Reading side-chain swaps in a minibinder for human OTUB2

The target is the human ubiquitin thioesterase OTUB2: MSETSFNLISEKCDILSILRDHPENRIYRRKIEELSKRFTAIRKTKGDGNCFYRALGYSYLESLLGKSREIFKFKERVLQTPNDLLAAGFEEHKFRNFFNAFYSVVELVEKDGSVSSLLKVFNDQSASDHIVQFLRLLTSAFIRNRADFFRHFIDEEMDIKDFCTHEVEPMATECDHIQITALSQALSIALQVEYVDEMDTALNHHVFPEAATPSVYLLYKTSHYNILYAADKH

The starting binder is a helical protein of 70 residues: MSSELQRLIDKADRYFKENAPLAALVELLREVNDLPVGPGDQAAKDAAITYLQMIADVQKGAEHWRHHGQ

The predicted pose of the binder on its target:
């Protein structure tokens, strides 16, 4: 136990460390330097097509550490998620192991309360992938249970079941604002996404849900989600 | 249900159907948040807030695309 793998979610690094990802790129340099005025640190996530789900899961649970009241409320919500999965047509024996993996890490947050233990779980490939698969199933269930709403925004002629089956449920499928909206609402997680691209434009960000106070901050850059840590407010 | 809360819910439904821009959705969300309601209406108010948040959040994809230019 003296050495911990960080292959899936890295240790915290200074935010300016990501300048080396874009050597001699004037636009990325400007935007990263501007971002550093509001954020002090970053954790990188593995680019395996699961990074949104893994980043959100880790970062939110990290935000709960030491907050007994908030942990209790979150556990109550998580215990109701099997009902959402069943309503969407998922079978209990097929989602049982994924739910158990997620609930187990929530209990770890409650009982252990350390970043080190949480980070170890999210860097254990099997446990981490079971958690990601649970989050994908819950996202899919939220969308399936509200198909008429989501069809309006995706494509009136699109089969919602096909979208969920091909773009949400399989491991290594990337997400867009649809999946972000669904998972944020499904777990009552408030998150802020900072957008950094190579366009010569101002930085922008969005908060999900709108008007909420974020518990999680993510950087979306090069089609990839990494975890940000806000600077102290004064 | 109070008539003011019902009016705002009806407006949210119109905004959904008309694909109202994000700025309009944000303003309507503020209006619903600011509306005081009695205990019997709190569940309906919370549902309206959630509904508007979902519409606004999905519209953020359209906003992101415009700022990306293509």
């Amino acid at each position: 136990m003296s050495e911990t793998s960080f292959n899936l979610i890295s240790e915290k690094c200074d935010i300016l460390s990501i300048l080396r990802d874009h050597p001699e790129n004037r636009i990325y340099r400007r935007k990263i330097e501007e971002l550093s005025k509001r954020f002090t640190a970053i954790r990188k996530t593995k680019g395996d097509g699961n990074c949104f789900y893994r980043a959100l899961g880790y970062s939110y649970l990290e935000s709960l550490l030491g907050k007994s009241r908030e942990i209790f409320k979150f556990k109550e919500r998580v215990l109701q998620t099997p009902n959402d999965l069943l309503a969407a047509g998922f079978e209990e024996h097929k989602f049982r192991n994924f739910f158990n993996a997620f609930y187990s890490v929530v209990e770890l947050v409650e009982k252990d309360g350390s970043v080190s233990s949480l980070l170890k779980v999210f860097n254990d490939q099997s446990a981490s992938d079971h958690i990601v698969q649970f989050l994908r199933l819950l996202t899919s269930a939220f969308i399936r249970n509200r198909a008429d709403f989501f069809r309006h925004f995706i494509d009136e002629e699109m089969d919602i079941k096909d979208f969920c089956t091909h773009e949400v449920e399989p491991m290594a499928t990337e997400c867009d604002h649809i999946q972000i909206t669904a998972l944020s609402q499904a777990l009552s997680i408030a998150l802020q996404v900072e957008y950094v691209d190579e366009m010569d434009t101002a930085l922008n960000h969005h908060v999900f849900p709108e008007a909420a106070t974020p518990s999680v901050y993510l950087l979306y850059k090069t089609s990839h989600y990494n975890i940000l840590y806000a600077a102290d407010k004064h | 249900m109070s008539s003011e809360l019902q009016r705002l819910i009806d407006k949210a439904d119109r905004y959904f159907k008309e694909n109202a821009p994000l700025a309009a959705l944000v303003e309507l969300l503020r209006e619903v948040n600011d509306l005081p309601v009695g205990p019997g209406d709190q569940a309906a108010k919370d549902a309206a807030i959630t509904y508007l948040q979902m519409i606004a959040d999905v519209q953020k994809g359209a906003e992101h695309w415009r700022h990306h230019g293509q």

The target site has a largely hydrophobic helical face, formed by Phe142, Phe149, Phe150, His152, Phe153, His177, Ile178, Thr181 and Gln185. Strands contribute Tyr195, His206, Phe208 and Tyr220, and loops carry the acidic Asp176, Asp197 and Glu210. The binder meets this surface mainly through its third helix.

Each variant applies swaps to the best design so far. All structures, and all judgments of whether binding strengthens, weakens or holds, are computed rather than measured.

What does p.Phe16Leu + p.Lys60His + p.His68Lys do to the starting binder?

Prediction: affinity decreases. Binder Leu16 keeps the aromatic neighbours of the old phenylalanine but loses its backbone hydrogen bond to target His152. Binder His60 gives up the lysine's contacts, including a salt bridge with target Glu210, while residue 68 moves from target Asp197 to Tyr220 and Ser223. Any of these changes could contribute, and the starting design is kept.

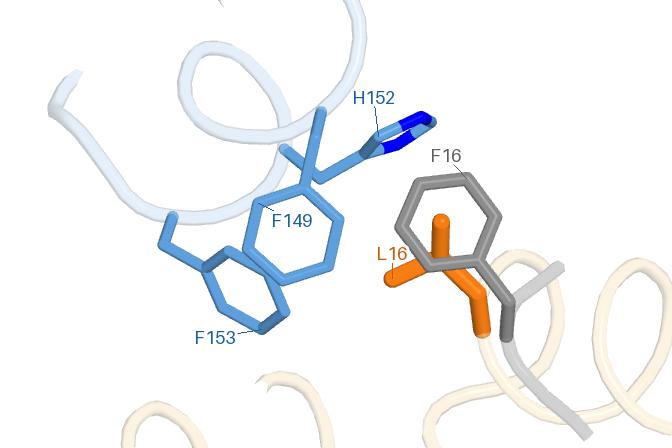
Binder p.Phe16Leu beside target Phe149, His152 and Phe153, with the old side chain gray, the new one orange and target residues blue. Here and below, any dashes link polar atoms that lie close in one sampled model; some don't hold up in repeat predictions, and the text doesn't count them.

How does the binder respond to p.Met54Val + p.Lys60His + p.Gly61Asn?

Prediction: affinity falls sharply. This variant cannot be placed reliably on the target, so its contacts are unknown. Binder Met54 normally reaches target Phe142, Phe149 and Phe150. A short, branched valine may fail to fill that space, although the other swaps could share the blame.

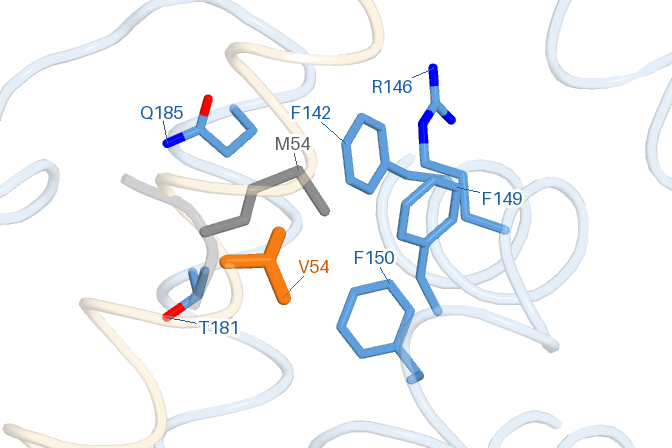
Binder p.Met54Val with target Phe142, Arg146, Phe149, Phe150, Thr181 and Gln185.

What follows from p.Val58Leu + p.His64Tyr, both in the third helix?

Prediction: affinity rises. Binder Val58 touches target Phe153, His177 and Thr181, and the longer leucine also reaches Phe149, Phe150 and Ile178. Binder Tyr64 retains target Tyr195 as a neighbour and adds Tyr220. Fuller hydrophobic and aromatic packing probably explains the gain, though neither swap is tested alone. Both carry forward.

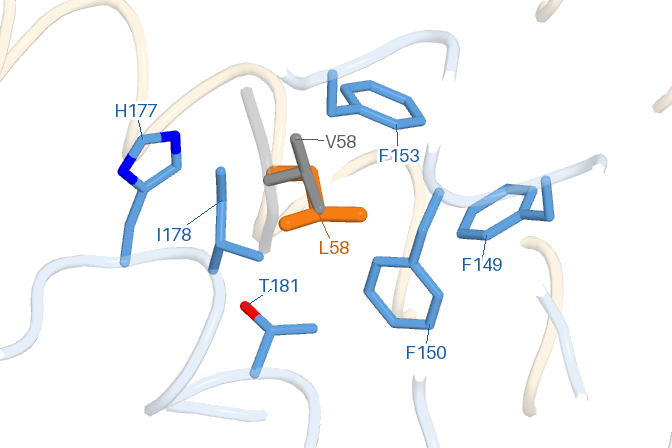
Binder p.Val58Leu among target Phe149, Phe150, Phe153, His177, Ile178 and Thr181.

Where does p.Asn33Met + p.Lys60Ala + p.Trp65Lys take this design?

Prediction: affinity increases slightly. Met33, in the binder's second helix, makes a new contact with target Ala211. Binder Ala60 stays against target His206 but loses the salt bridge to Glu210. Binder Lys65 trades the tryptophan's broad aromatic contacts for a salt bridge with target Asp176. The gains appear to just outweigh the losses, and all three swaps join the best design so far.

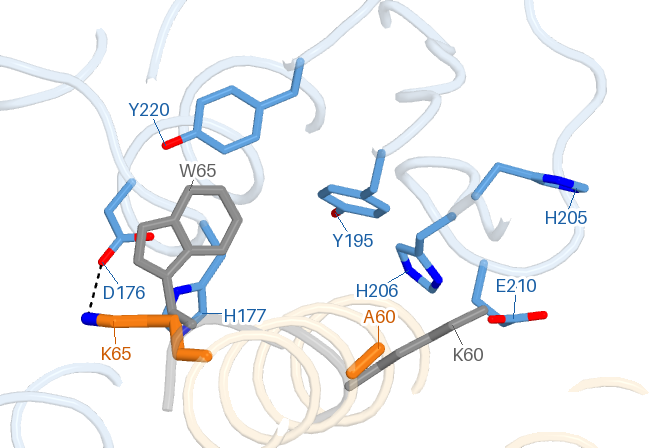
Binder p.Trp65Lys and p.Lys60Ala near target Asp176, His177, Tyr195, His206, Glu210 and Tyr220.

What happens with the neighbouring swaps p.Gly61Tyr + p.Ala62Asn?

Prediction: affinity falls. Both original residues only graze target His177. Binder Tyr61 now lies against it and hydrogen bonds to target Asp176, while binder Asn62 finds no lasting partner. Elsewhere, binder Leu58 loses target Phe150 and binder Asp57 loses target Thr181, suggesting that the pair disturbs how the helix sits. Neither swap is kept.

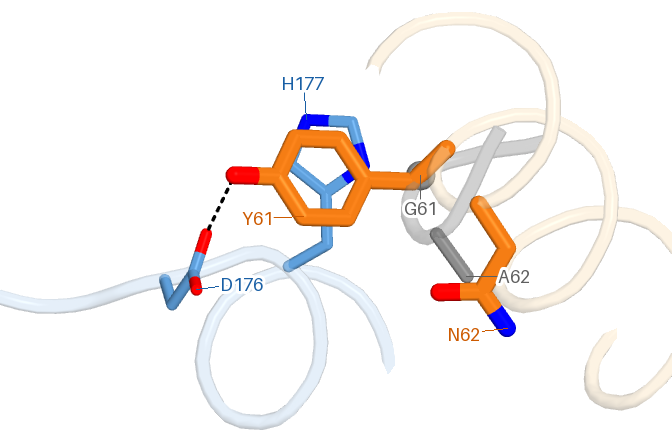
Binder p.Gly61Tyr and p.Ala62Asn beside target Asp176 and His177.

How does p.Met33Val + p.Tyr51Glu + p.Met54Gln compare with the best design so far?

Prediction: affinity decreases. Binder Val33 no longer reaches target Ala211, and binder Glu51 loses the tyrosine's contact with target Phe149. Binder Gln54 keeps target Phe149 and Gln185 but lets go of Phe142 and Thr181. Polar side chains probably suit this oily face poorly, though the effects cannot be separated. The variant is set aside.

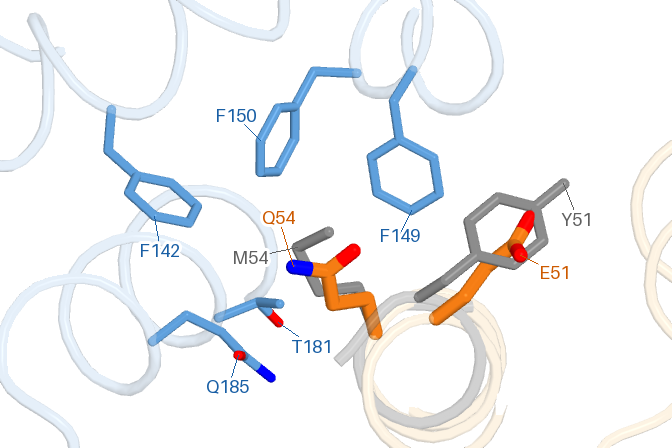
Binder p.Met54Gln and p.Tyr51Glu with target Phe142, Phe149, Phe150, Thr181 and Gln185.

What does p.Leu29Met do by itself in the second helix?

Prediction: affinity falls. Either side chain rests against target Glu210, but binder Met33 loses target Ala211, binder Leu58 loses target His177, and binder Gln53 loses its hydrogen bond to the target's Glu210 backbone. Leucine's shape may support the surrounding interface better, and it stays.

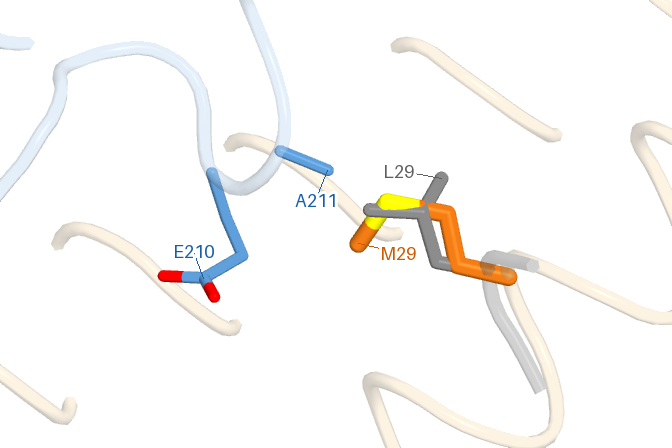
Binder p.Leu29Met next to target Glu210 and Ala211.

What about p.Leu29His + p.Thr50Ser?

Prediction: affinity decreases. Binder His29 touches target Ala211 instead of Glu210, and binder Ser50 hydrogen bonds to target Gln185 where threonine simply touched it. As with methionine at position 29, binder Met33 and Gln53 lose contacts with the target's Glu210 loop. The repeated pattern suggests that leucine helps seat this region, so far as a double swap can show. Neither swap carries forward.

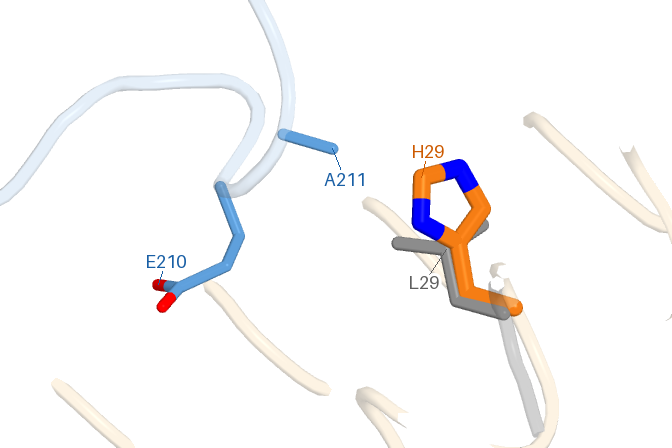
Binder p.Leu29His next to target Glu210 and Ala211.

How does p.His67Ala, near the end of the third helix, affect the design?

Prediction: affinity increases. Histidine and alanine alike only brush target Met199, so local contacts do not explain the result. Farther away, binder Phe16 and Asn19 regain hydrogen bonds to target His152, and binder Met54 regains target Phe150. Alanine's strong preference for helices may help indirectly. This variant becomes the best design so far.

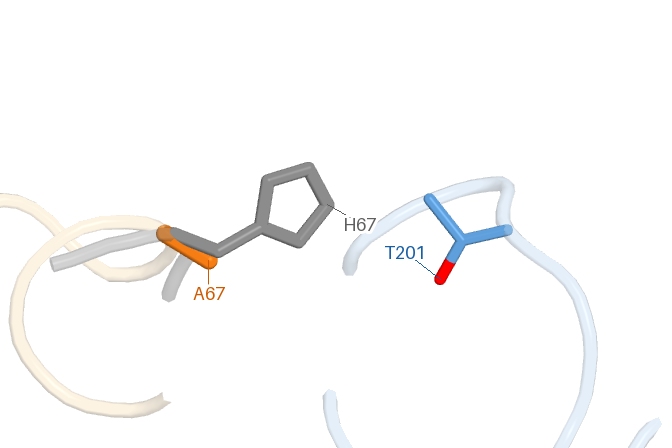
Binder p.His67Ala shown with target Thr201.

What comes of p.Gln53Arg + p.Ala56Lys + p.Gly61Ser?

Prediction: affinity falls steeply. No trustworthy bound arrangement emerges, and the variant is dropped. Before the swaps, binder Gln53 touches target Pro209 and hydrogen bonds to the Glu210 backbone, while binder Ala56 sits against that same glutamate. Positive charges might seem a natural match for it, but long side chains may crowd this close approach. A contribution from binder Ser61 cannot be excluded.

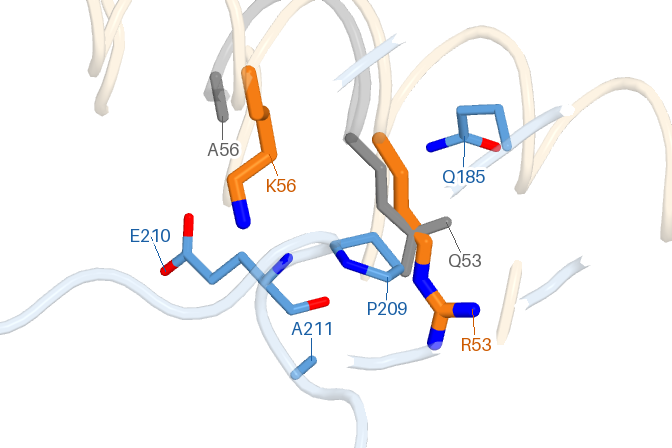
Binder p.Gln53Arg and p.Ala56Lys with target Gln185, Pro209, Glu210 and Ala211.

What is the effect of p.Ala56Ser alone?

Prediction: affinity is about the same. Serine lies against target Glu210 just as alanine does, and its hydroxyl adds no hydrogen bond to the target. A small side chain appears sufficient here. The binder keeps Ala56.

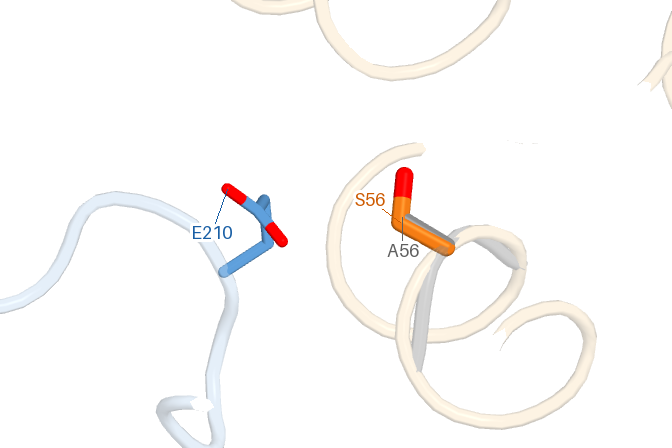
Binder p.Ala56Ser beside target Glu210.

How does p.Val26Arg + p.Pro39Glu + p.Tyr51Arg fare?

Prediction: affinity holds roughly steady. Binder Arg26 adds a salt bridge to the valine's contact with target Glu210 and hydrogen bonds to target His206. Binder Arg51, however, retains little of the tyrosine's contact with target Phe149, and binder position 39 has no lasting partner either way. A gain and a loss may cancel. The swaps are not adopted.

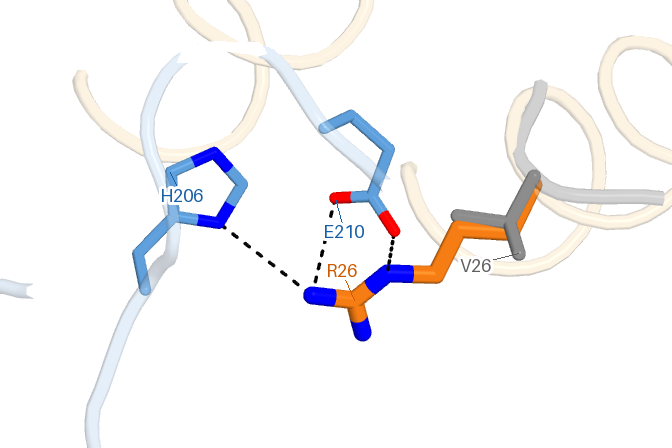
Binder p.Val26Arg with target His206 and Glu210.

What does p.Ile55Met + p.Gln59Arg bring?

Prediction: affinity hardly changes. Binder Met55 keeps target Phe149 and adds Phe153, which binder Arg59 also meets more fully than glutamine did. Meanwhile, binder Met54 loses target Phe150 and binder Asn19 loses its hydrogen bond to target His152. Contact seems to be redistributed without net benefit, and the best design so far stands.

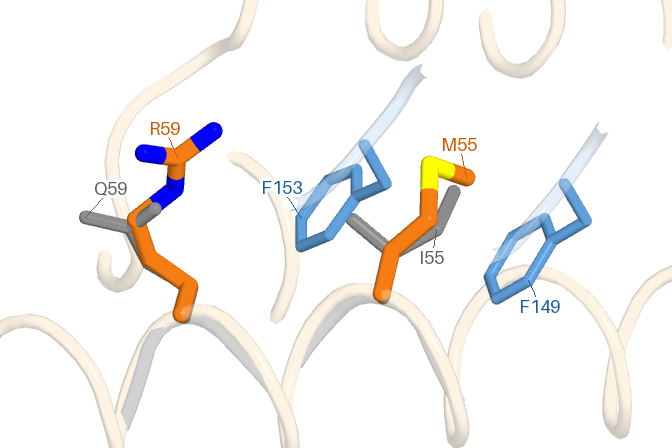
Binder p.Ile55Met and p.Gln59Arg beside target Phe149 and Phe153.

What results from p.Asn19Gly + p.Ala20Gly + p.Gly61Met?

Prediction: affinity stays about level. Binder Met61 reaches target His177, Tyr195, His206 and Phe208, far more surface than glycine covers. The new glycines in the binder's loop make no lasting contact, and the hydrogen bonds to target His152 disappear. Better packing may be offset by those losses or by a looser loop. These swaps are left behind.

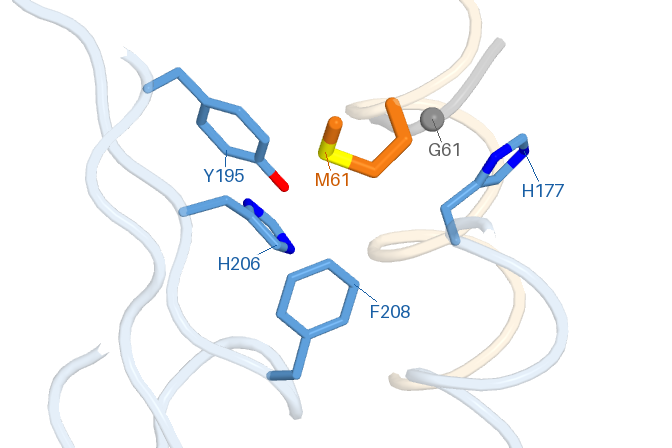
Binder p.Gly61Met among target His177, Tyr195, His206 and Phe208.

How does the design respond to p.Gly61Asn + p.His68Lys?

Prediction: affinity decreases. Binder Asn61 gains contact and a backbone hydrogen bond with target His177. Binder Lys68 stays near target Asp197 but loses the histidine's hydrogen bond to it, along with the contact to target Met199. The hydrogen bonds to target His152 also vanish. Both swaps appear in earlier variants with lower predicted affinity, but never alone, so the cause remains uncertain. Neither is kept.

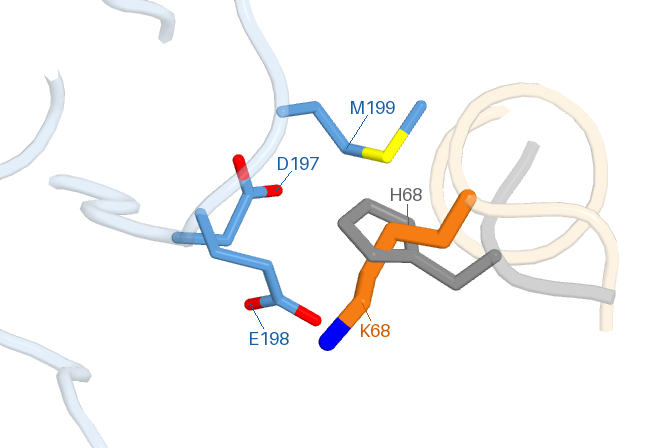
Binder p.His68Lys near target Asp197, Glu198 and Met199.

What happens with p.Lys17Leu + p.His68Met?

Prediction: affinity is essentially unchanged. Position 17, in the binder's first helix, only skims target His152 with either side chain. Binder Met68 loses the hydrogen bond to target Asp197 but still lies against both Asp197 and Met199, and binder Tyr64 picks up a hydrogen bond to that aspartate. The histidine's bond thus seems replaceable when packing is preserved. The design stays as it is.

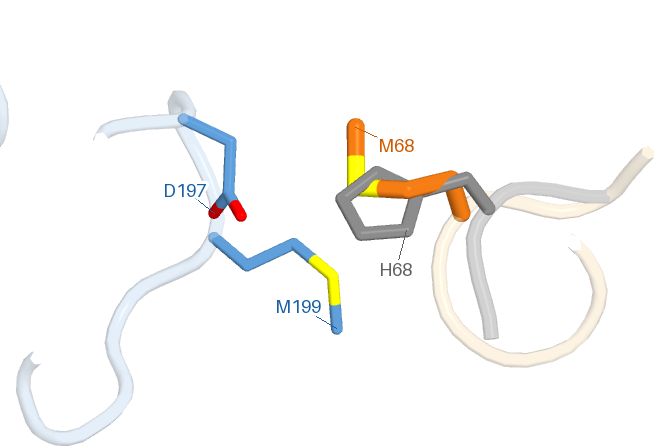
Binder p.His68Met near target Asp197 and Met199.

The best design overall carries p.Asn33Met + p.Val58Leu + p.Lys60Ala + p.His64Tyr + p.Trp65Lys + p.His67Ala. Its predicted affinity is far higher than that of the start, and its interface is modelled with confidence.

Its sequence is: MSSELQRLIDKADRYFKENAPLAALVELLREVMDLPVGPGDQAAKDAAITYLQMIADLQAGAEYKRAHGQ

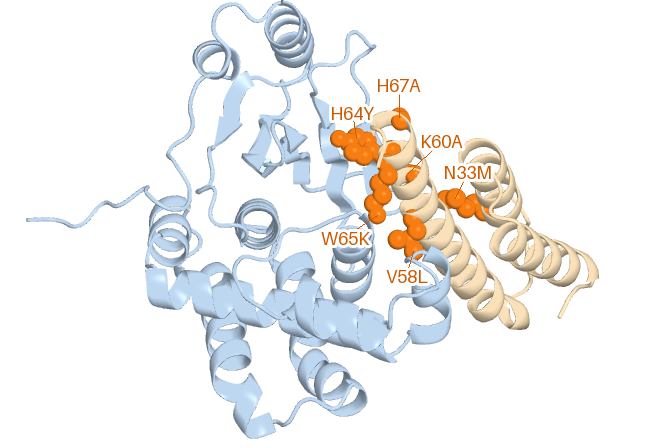
The whole final complex, with the target pale blue, the binder pale orange and side chains that differ from the start as orange spheres.

Against OTUB2, the predictions favor a binder helix with hydrophobic side chains long enough to reach into the target's phenylalanine-rich face. Binder Met54 and Leu58 form the centre, supported by Phe16, Tyr51 and Ile55. Farther along, they favor an aromatic binder Tyr64 against target Tyr195 and Tyr220, a positive binder Lys65 by target Asp176, and alanine at binder position 67. Histidine or methionine at binder position 68 can cover target Asp197 and Met199. Around the target's Glu210 loop, the favored binder has Leu29 and Met33 for packing, Gln53 and Asp57 for hydrogen bonds to the target backbone, and a small residue at 56. A salt bridge from binder position 60 appears dispensable.

The predictions disfavor replacing binder Leu29 with methionine. With less certainty, because the swaps come in groups, they also disfavor short or polar residues at binder position 54, long positive residues at 53 and 56, histidine at 29 or 60, and lysine at 68. Binder position 61 accommodates glycine or methionine, whereas every variant with a polar group there has lower predicted affinity. Throughout, a new contact has to be weighed against whatever the rest of the interface gives up.